# Minibinder substitutions at a helical surface of PbsA1

The binder covers a mostly hydrophobic helix near the C-terminus of the eukaryotic protein PbsA1, together with a neighbouring helical patch from earlier in the chain. It is an 84-residue minibinder that meets this surface with its second and third helices. All structures and binding outcomes here are computed predictions, with nothing measured at the bench.

Target sequence: MHAETQVAERPATEVKAAEVEEENPRKHGLALMLDEGTRKSHSMAENTQFVTGFFKGLGNRDSFAQLVTSLYFIYQAMEESFQASADAGVRHLDFEELRRVAAIEEDLAYFYGPGWREQLRPSPAAERYCERIRQVAAENPQLLIAHQYTRYLGDLFGGQMMGGMAESSLGLEGGKGTSFYRFPQIPDTKAFITEWYRELNSLPLSSGEKEAIVEEANLVFRLNIDILEELEGSPLAAAWQLVASFFRSKLGLA

Starting binder: SRYEEKWKLAKEKLEKVKEYIKKLKEKPGEKLSEEEIEEIQELIFDFGYLLFYELQKGKLSKEEIIERYEEFEKIFEELARAQQ

Predicted starting complex, target first:
């Protein structure tokens, strides 16, 4: 018996009915707990570290390529853990459309050439992040849901904007180097995210299990800050380059 | 107007950035705090928004817009050098 036959299929009528009623799954259940719990936990300092770190990645191709390298190992650990898990909740939320490893492999081949696989290793922060993923998968696989929420839904929700910023700031042509921000199997991002939250809320989780998932999501946010803090570069230079490149063209300046 | 106030605030913040540049030059090894970095990032994007407004709907001439762009560009470029 393989995982596909064990995963409950979502009837189309349930999706259509929820959309017709305009019920918002983010207003209740674990979806609401994640939204509120992560917003309340993130200090101003942590949010500043995240934004500042992201702009370091926009400052030069080497920093962005290092970010993509770290994400490769993280997504690889995630997809291995999801595929291997027998946990009912993990199986329920294991959407093929979310897979990132193949897209990131294209991006790494672009930045490093065809021998990229042999030359890249996880950074210390990426190693710690991957270790947490594997620990969770072995000890309490329900917490993988928190990692999926933070990483995958974050890239799905914000990826078009973040990919566009990287392309503009780094001079990347034809979408090269930013494939992992695009989800070609998800043409309607809003509808998919709404369905993901609906399926999340359907899981038969105890109050304690839901709280543990929220706590893990806040840990994952800090793990992502650690990845970004390893990047080199000036976030102010990248921010200014983005604004300046747009306006020099508009104002006719050399 | 509301945009005149926003420009006035942006120029006041730019004067603060000049003070940060002076601090960095006077004390080798000095760094901006995370709060200072956030303030400057916000200023950079507020400035971009104000320029966009002026190009689309504002009252400033192109020459006035270029003057403001060059004023801010000079300071942000100087800040970038002072952090190296």

Each step is compared with the parent sequence, the best design up to that point.

Step 1. L51E+Y69R+E70P+E73R alters binder L51, which touches target F247, and Y69, which lies along the target from W240 to L253. Binder E70 grazes target L253, while E73 forms a salt bridge with target R248. The variant is predicted to bind far worse. No reliable pose emerges; charges on hydrophobic contacts, repulsion from R248 and a helix-breaking proline could all contribute.

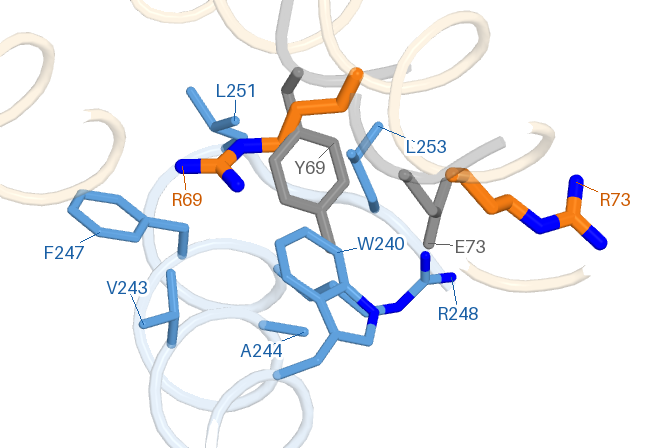
Y69R and E73R, laid onto the parent pose near target W240, F247 and R248, with old side chains gray, new ones orange and target residues blue. These views use one predicted model apiece and draw its polar contacts as dashes; the discussion ignores those that don't recur across predictions.

Step 2. I40T+Q41M replaces two helix 2 residues that rest on target L236. The result is a far better predicted binder and becomes the parent sequence. T40 keeps that contact, while M41 also reaches target F55, P235 and A239. Flexible, nonpolar methionine probably suits this hydrophobic patch better than an amide, though neither substitution is tested alone.

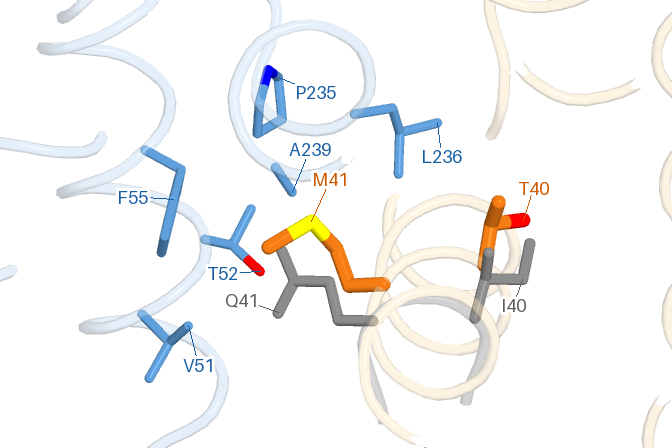
Q41M and I40T beside target F55, P235, L236 and A239.

Step 3. F52Y+Y69F adds a hydroxyl to the ring touching target F246 and removes one from the ring spanning target W240 to L253. Predicted binding is about the same, so the parent sequence stays. Y52 also reaches target F247, and F69 keeps the tyrosine's contacts, suggesting that the ring matters more than the hydroxyl at position 69.

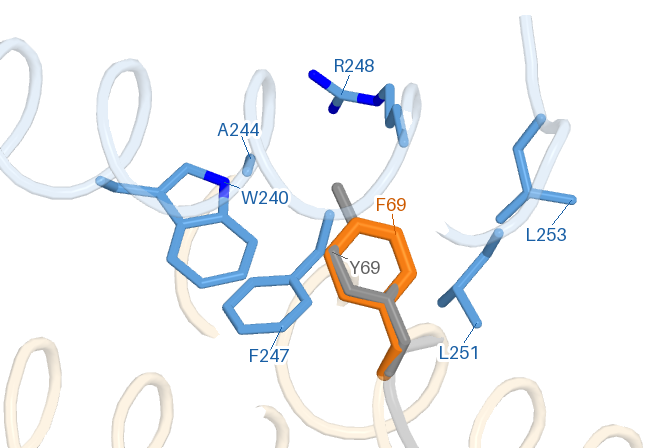
Y69F among target W240, A244, F247 and R248.

Step 4. F52L+E70R changes binder F52, against target F246, and E70, at the fringe of target L253. The prediction hardly moves, and neither is kept. L52 only brushes target F246 and F247, and R70 remains peripheral, so neither position appears to carry much of this interface.

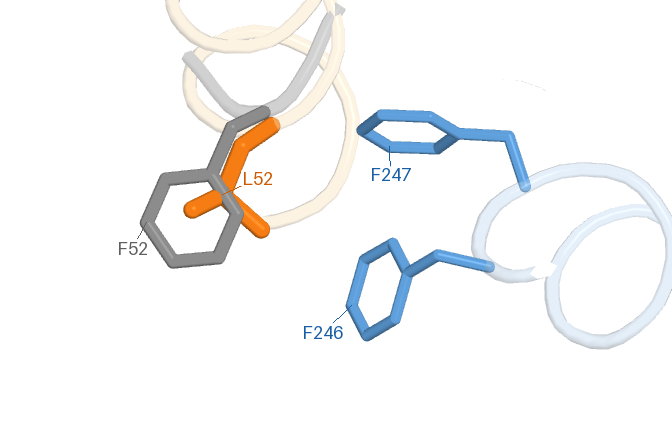
F52L next to target F246 and F247.

Step 5. E38L+Y69A+E77L+Q83L replaces binder E38, on target T48, the broadly packed Y69, and E77 and Q83, which hydrogen-bond to target W240 and S234 respectively. This is a much poorer predicted binder. It cannot be placed on the target with confidence, plausibly because the large ring and the hydrogen bonds go together.

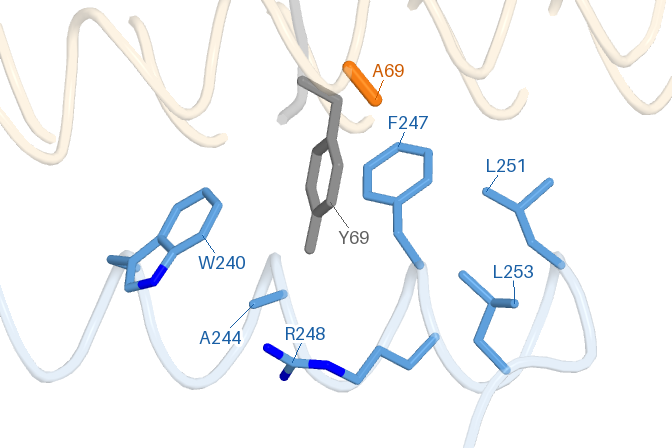
Y69A with target W240, F247, R248 and L251.

Step 6. K27N+E34I+F52Y+A80I involves binder K27, a loop residue with no lasting contact, and F52, on target F246; E34 and A80 just graze target Q49 and A237 respectively. The design is predicted to bind better, and all four are carried forward. I34 settles against target T48 and Q49, Y52 adds target F247, and I80 meets target L236, A237 and W240. The isoleucines may help by extending the nonpolar packing, but their share is not isolated.

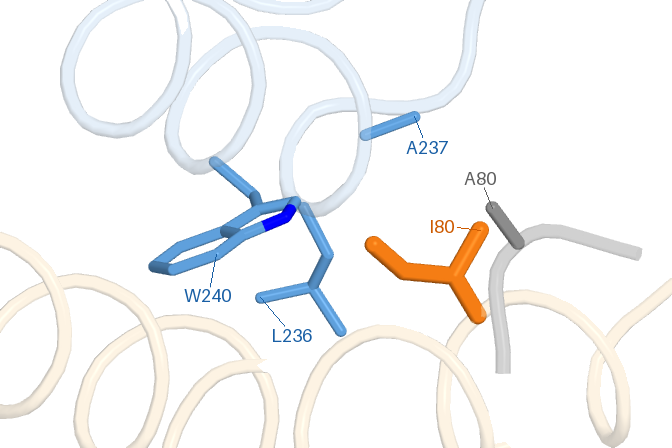
A80I beside target L236, A237 and W240.

Step 7. I37V+E38T+L51V+Y69A shortens four binder side chains: I37 on target P235 and L236, L51 on target F247, and E38 and Y69, hydrogen-bonded to target T48 and R248 respectively. The variant is predicted to bind worse. The pose shifts, with V37 losing target P235, T38 meeting target K40, and V51 and A69 touching only target F247. The smaller side chains probably fill the interface less well.

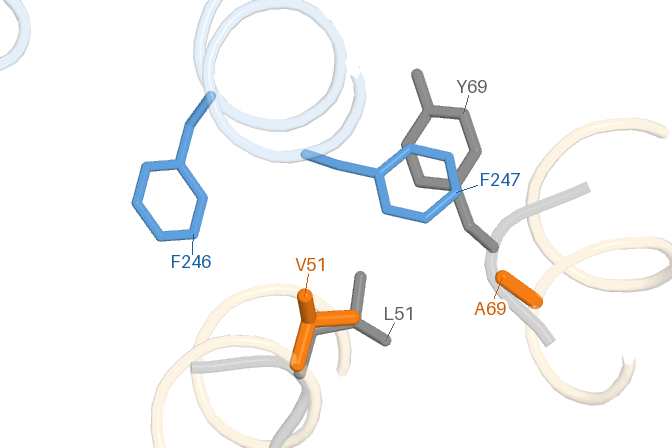
Y69A and L51V near target F246 and F247, with the old binder laid onto the new pose.

Step 8. Y69F+F76G changes two binder rings that both lie against target W240. A poorer predicted binder results. F69 keeps most of its neighbours but loses W240 and the hydrogen bond to target R248, and G76 scarcely reaches W240. Since step 3 tolerates Y69F, the likelier cause is glycine, which removes a ring and tends to loosen helices.

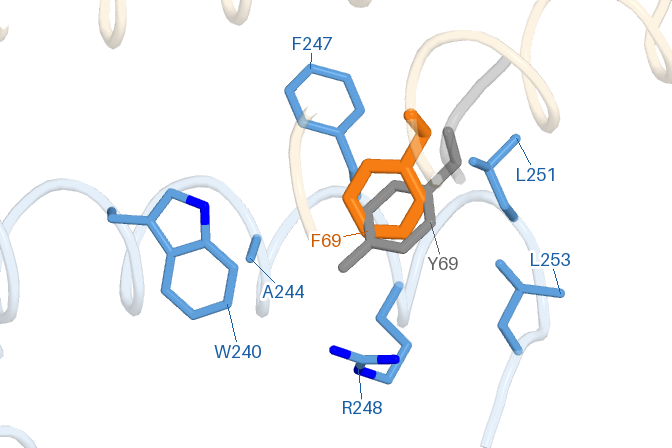
Y69F with target W240, F247, R248 and L253.

Step 9. Y52E+L55V+Y69G+E73K alters binder Y52, L55 and Y69, which all touch target F247, and E73, the salt-bridge partner of target R248. Predicted binding is far worse. G69 has no lasting contact, E52 keeps only target F246, and V55 makes glancing contact. K73 still touches target W240, but R248 loses its salt bridges to binder positions 73 and 77. Lost packing and an unfavourable charge probably compound each other.

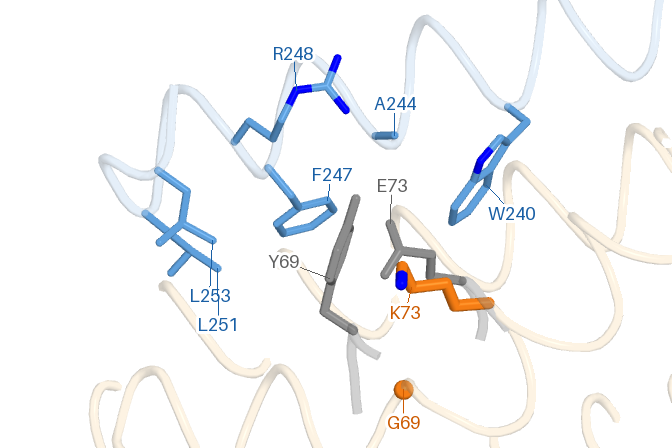
Y69G and E73K near target W240, F247 and R248.

Step 10. Y69F+F72Y removes the hydroxyl from binder Y69, which hydrogen-bonds to target R248, and adds one to F72, which has no stable target contact. The variant is predicted to bind about as well and is not adopted. F69 still packs broadly and Y72 stays clear of the target, so the hydrogen bond seems dispensable.

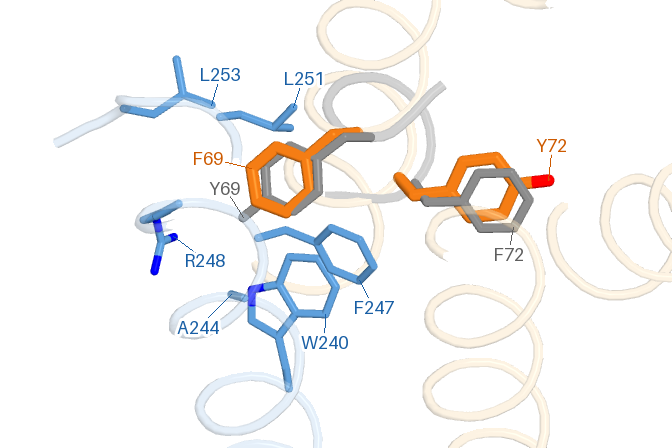
Y69F and F72Y with target W240, A244, F247 and R248.

Step 11. E42K+Y69F combines a charge reversal at binder E42, which has no regular target partner, with the same ring change beside target R248. Predicted binding is essentially level, and the parent sequence stands. K42 finds no partner either, while F69 keeps the tyrosine's packing, again suggesting that either ring serves.

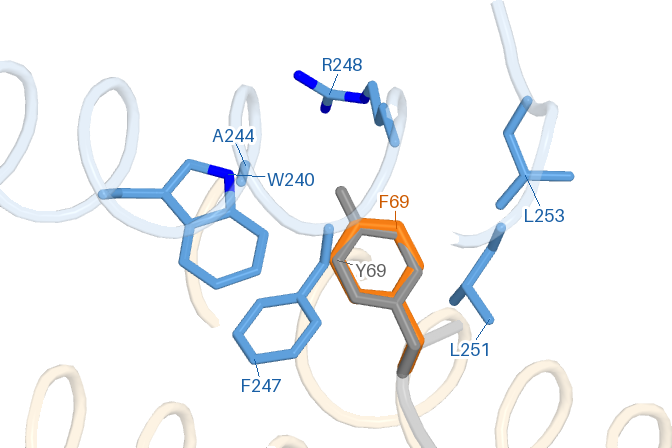
Y69F alongside target W240, F247, L251 and L253.

Step 12. F45L+F47H+I66A+Q83M changes binder F45, on target F55, A239 and V243; F47, on target W240; I66, on target L251; and Q83, which skims target S234 and L236. The design is predicted to bind far worse. M83 gains a hold on L236, but L45 and A66 barely reach their partners and H47 disengages. Thinner hydrophobic packing at several sites is the likely cost.

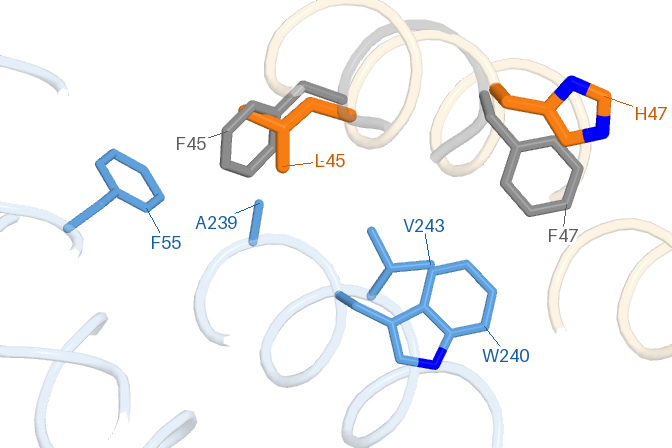
F45L and F47H near target F55, A239, W240 and V243.

Step 13. I34Q+M41K puts polar side chains in place of binder I34, on target T48 and Q49, and M41, on target F55, L236 and A239. This makes a far poorer predicted binder. Q34 loses contact, K41 keeps only L236, and binder E38 lets go of T48. Lysine's charge is probably ill suited to this nonpolar patch, though Q34 may share the blame.

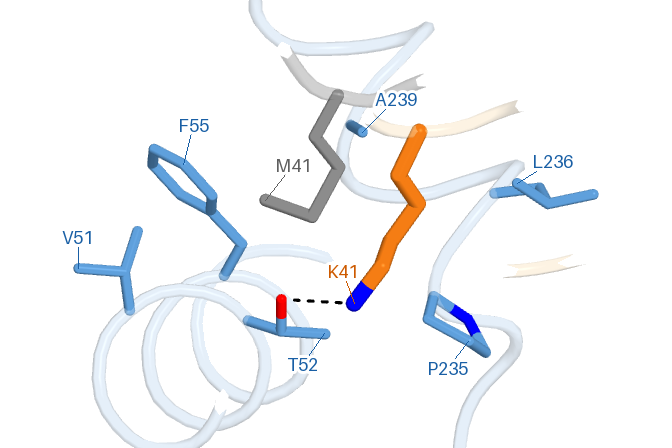
M41K beside target F55, P235, L236 and A239.

Step 14. F47L+I65V trims binder F47, against target W240, and I65, against target L251. The variant is a better predicted binder and becomes the parent sequence. V65 retains L251, while L47 leaves the interface. Binder I34, M41 and F45 gain target T52, P235 and L242 respectively, but other contacts disappear, so the contacts do not clearly explain the gain.

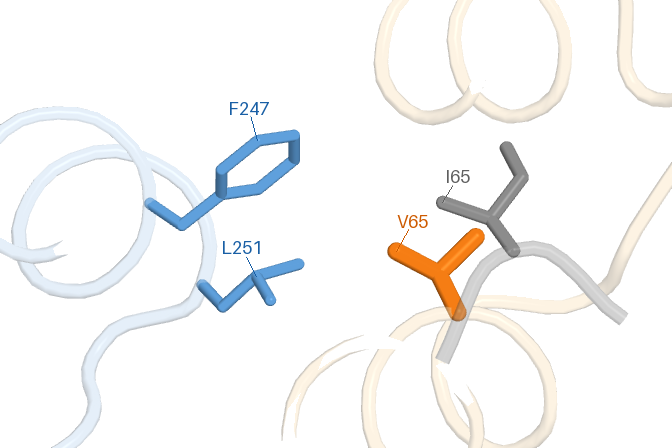
I65V next to target F247 and L251.

Step 15. K62M+Y69D replaces binder K62, which hydrogen-bonds to the backbone of target L251, and Y69, now on target W240, A244, F247 and L253. The pair is predicted to bind much worse. No dependable pose is found. A short, charged aspartate is probably a poor stand-in for the ring, and methionine cannot donate lysine's hydrogen bond.

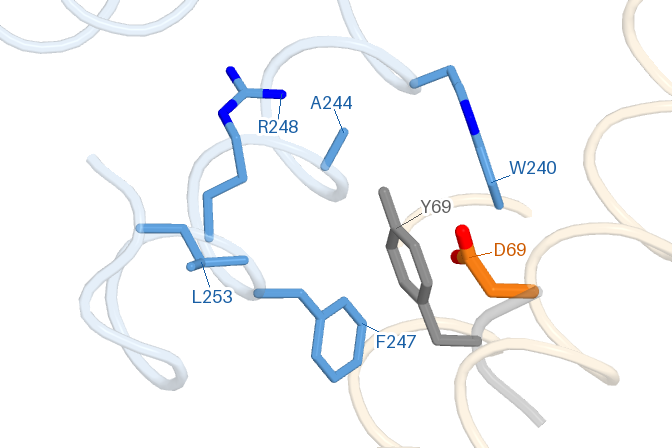
Y69D with target W240, A244, F247 and L253.

Step 16. K18N+F45L changes binder K18, in helix 1 and out of steady contact, and F45, on target F55, A239, L242 and V243. The outcome is a poorer predicted binder, leaving the parent sequence in place. L45 merely brushes V243. As in step 12, leucine seems too small for this site, although an effect of K18N cannot be excluded.

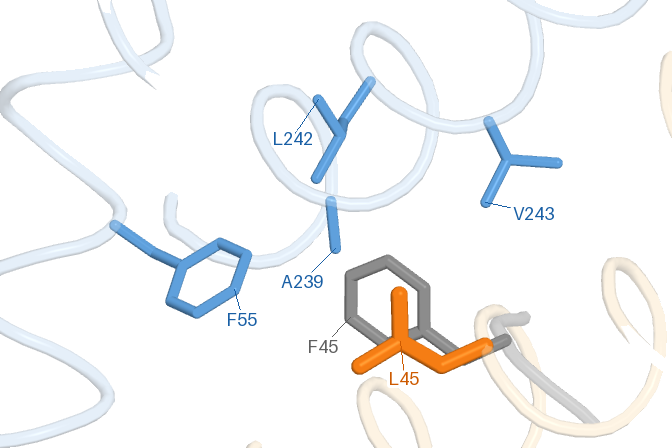
F45L among target F55, A239, L242 and V243.

The best design overall comes from step 14 and carries K27N+E34I+I40T+Q41M+F47L+F52Y+I65V+A80I. It is predicted to bind far better than the starting binder, with a confidently modelled interface.

Final binder: SRYEEKWKLAKEKLEKVKEYIKKLKENPGEKLSIEEIEETMELIFDLGYLLYYELQKGKLSKEEVIERYEEFEKIFEELIRAQQ

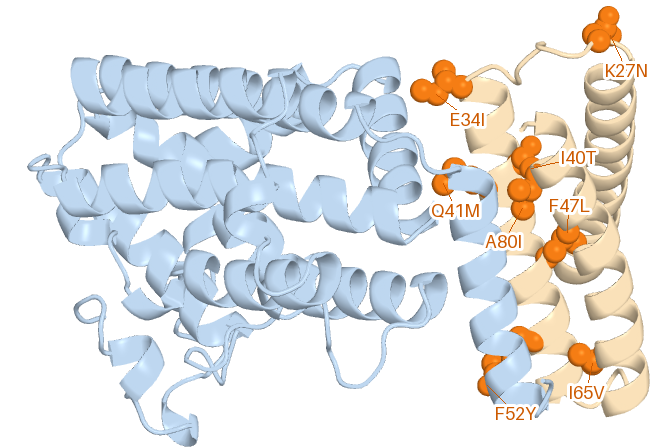
The whole final complex, with the target pale blue, the binder pale orange and side chains that differ from the start as orange spheres.

The predictions favour a broad hydrophobic face across binder helices 2 and 3. On helix 2, this means methionine at 41 and phenylalanine at 45 against target F55 and A239, with isoleucine at 34 beside target T48 and Q49. On helix 3, it means tyrosine or phenylalanine at 69 along target W240 to L253, phenylalanine at 76 on target W240, and isoleucine at 80 by target L236 and A237. The favoured design also keeps the hydrogen bonds from binder E38 and K62. These preferences are inferred from substitutions made in groups.

Binder positions 47, 52 and 65 appear to tolerate smaller nonpolar side chains, and 42 and 70 a reversed charge. The predictions argue against small or charged residues at 69, lysine at 41, leucine at 45, a positive charge at 73 facing target R248, and glycine or proline within helix 3.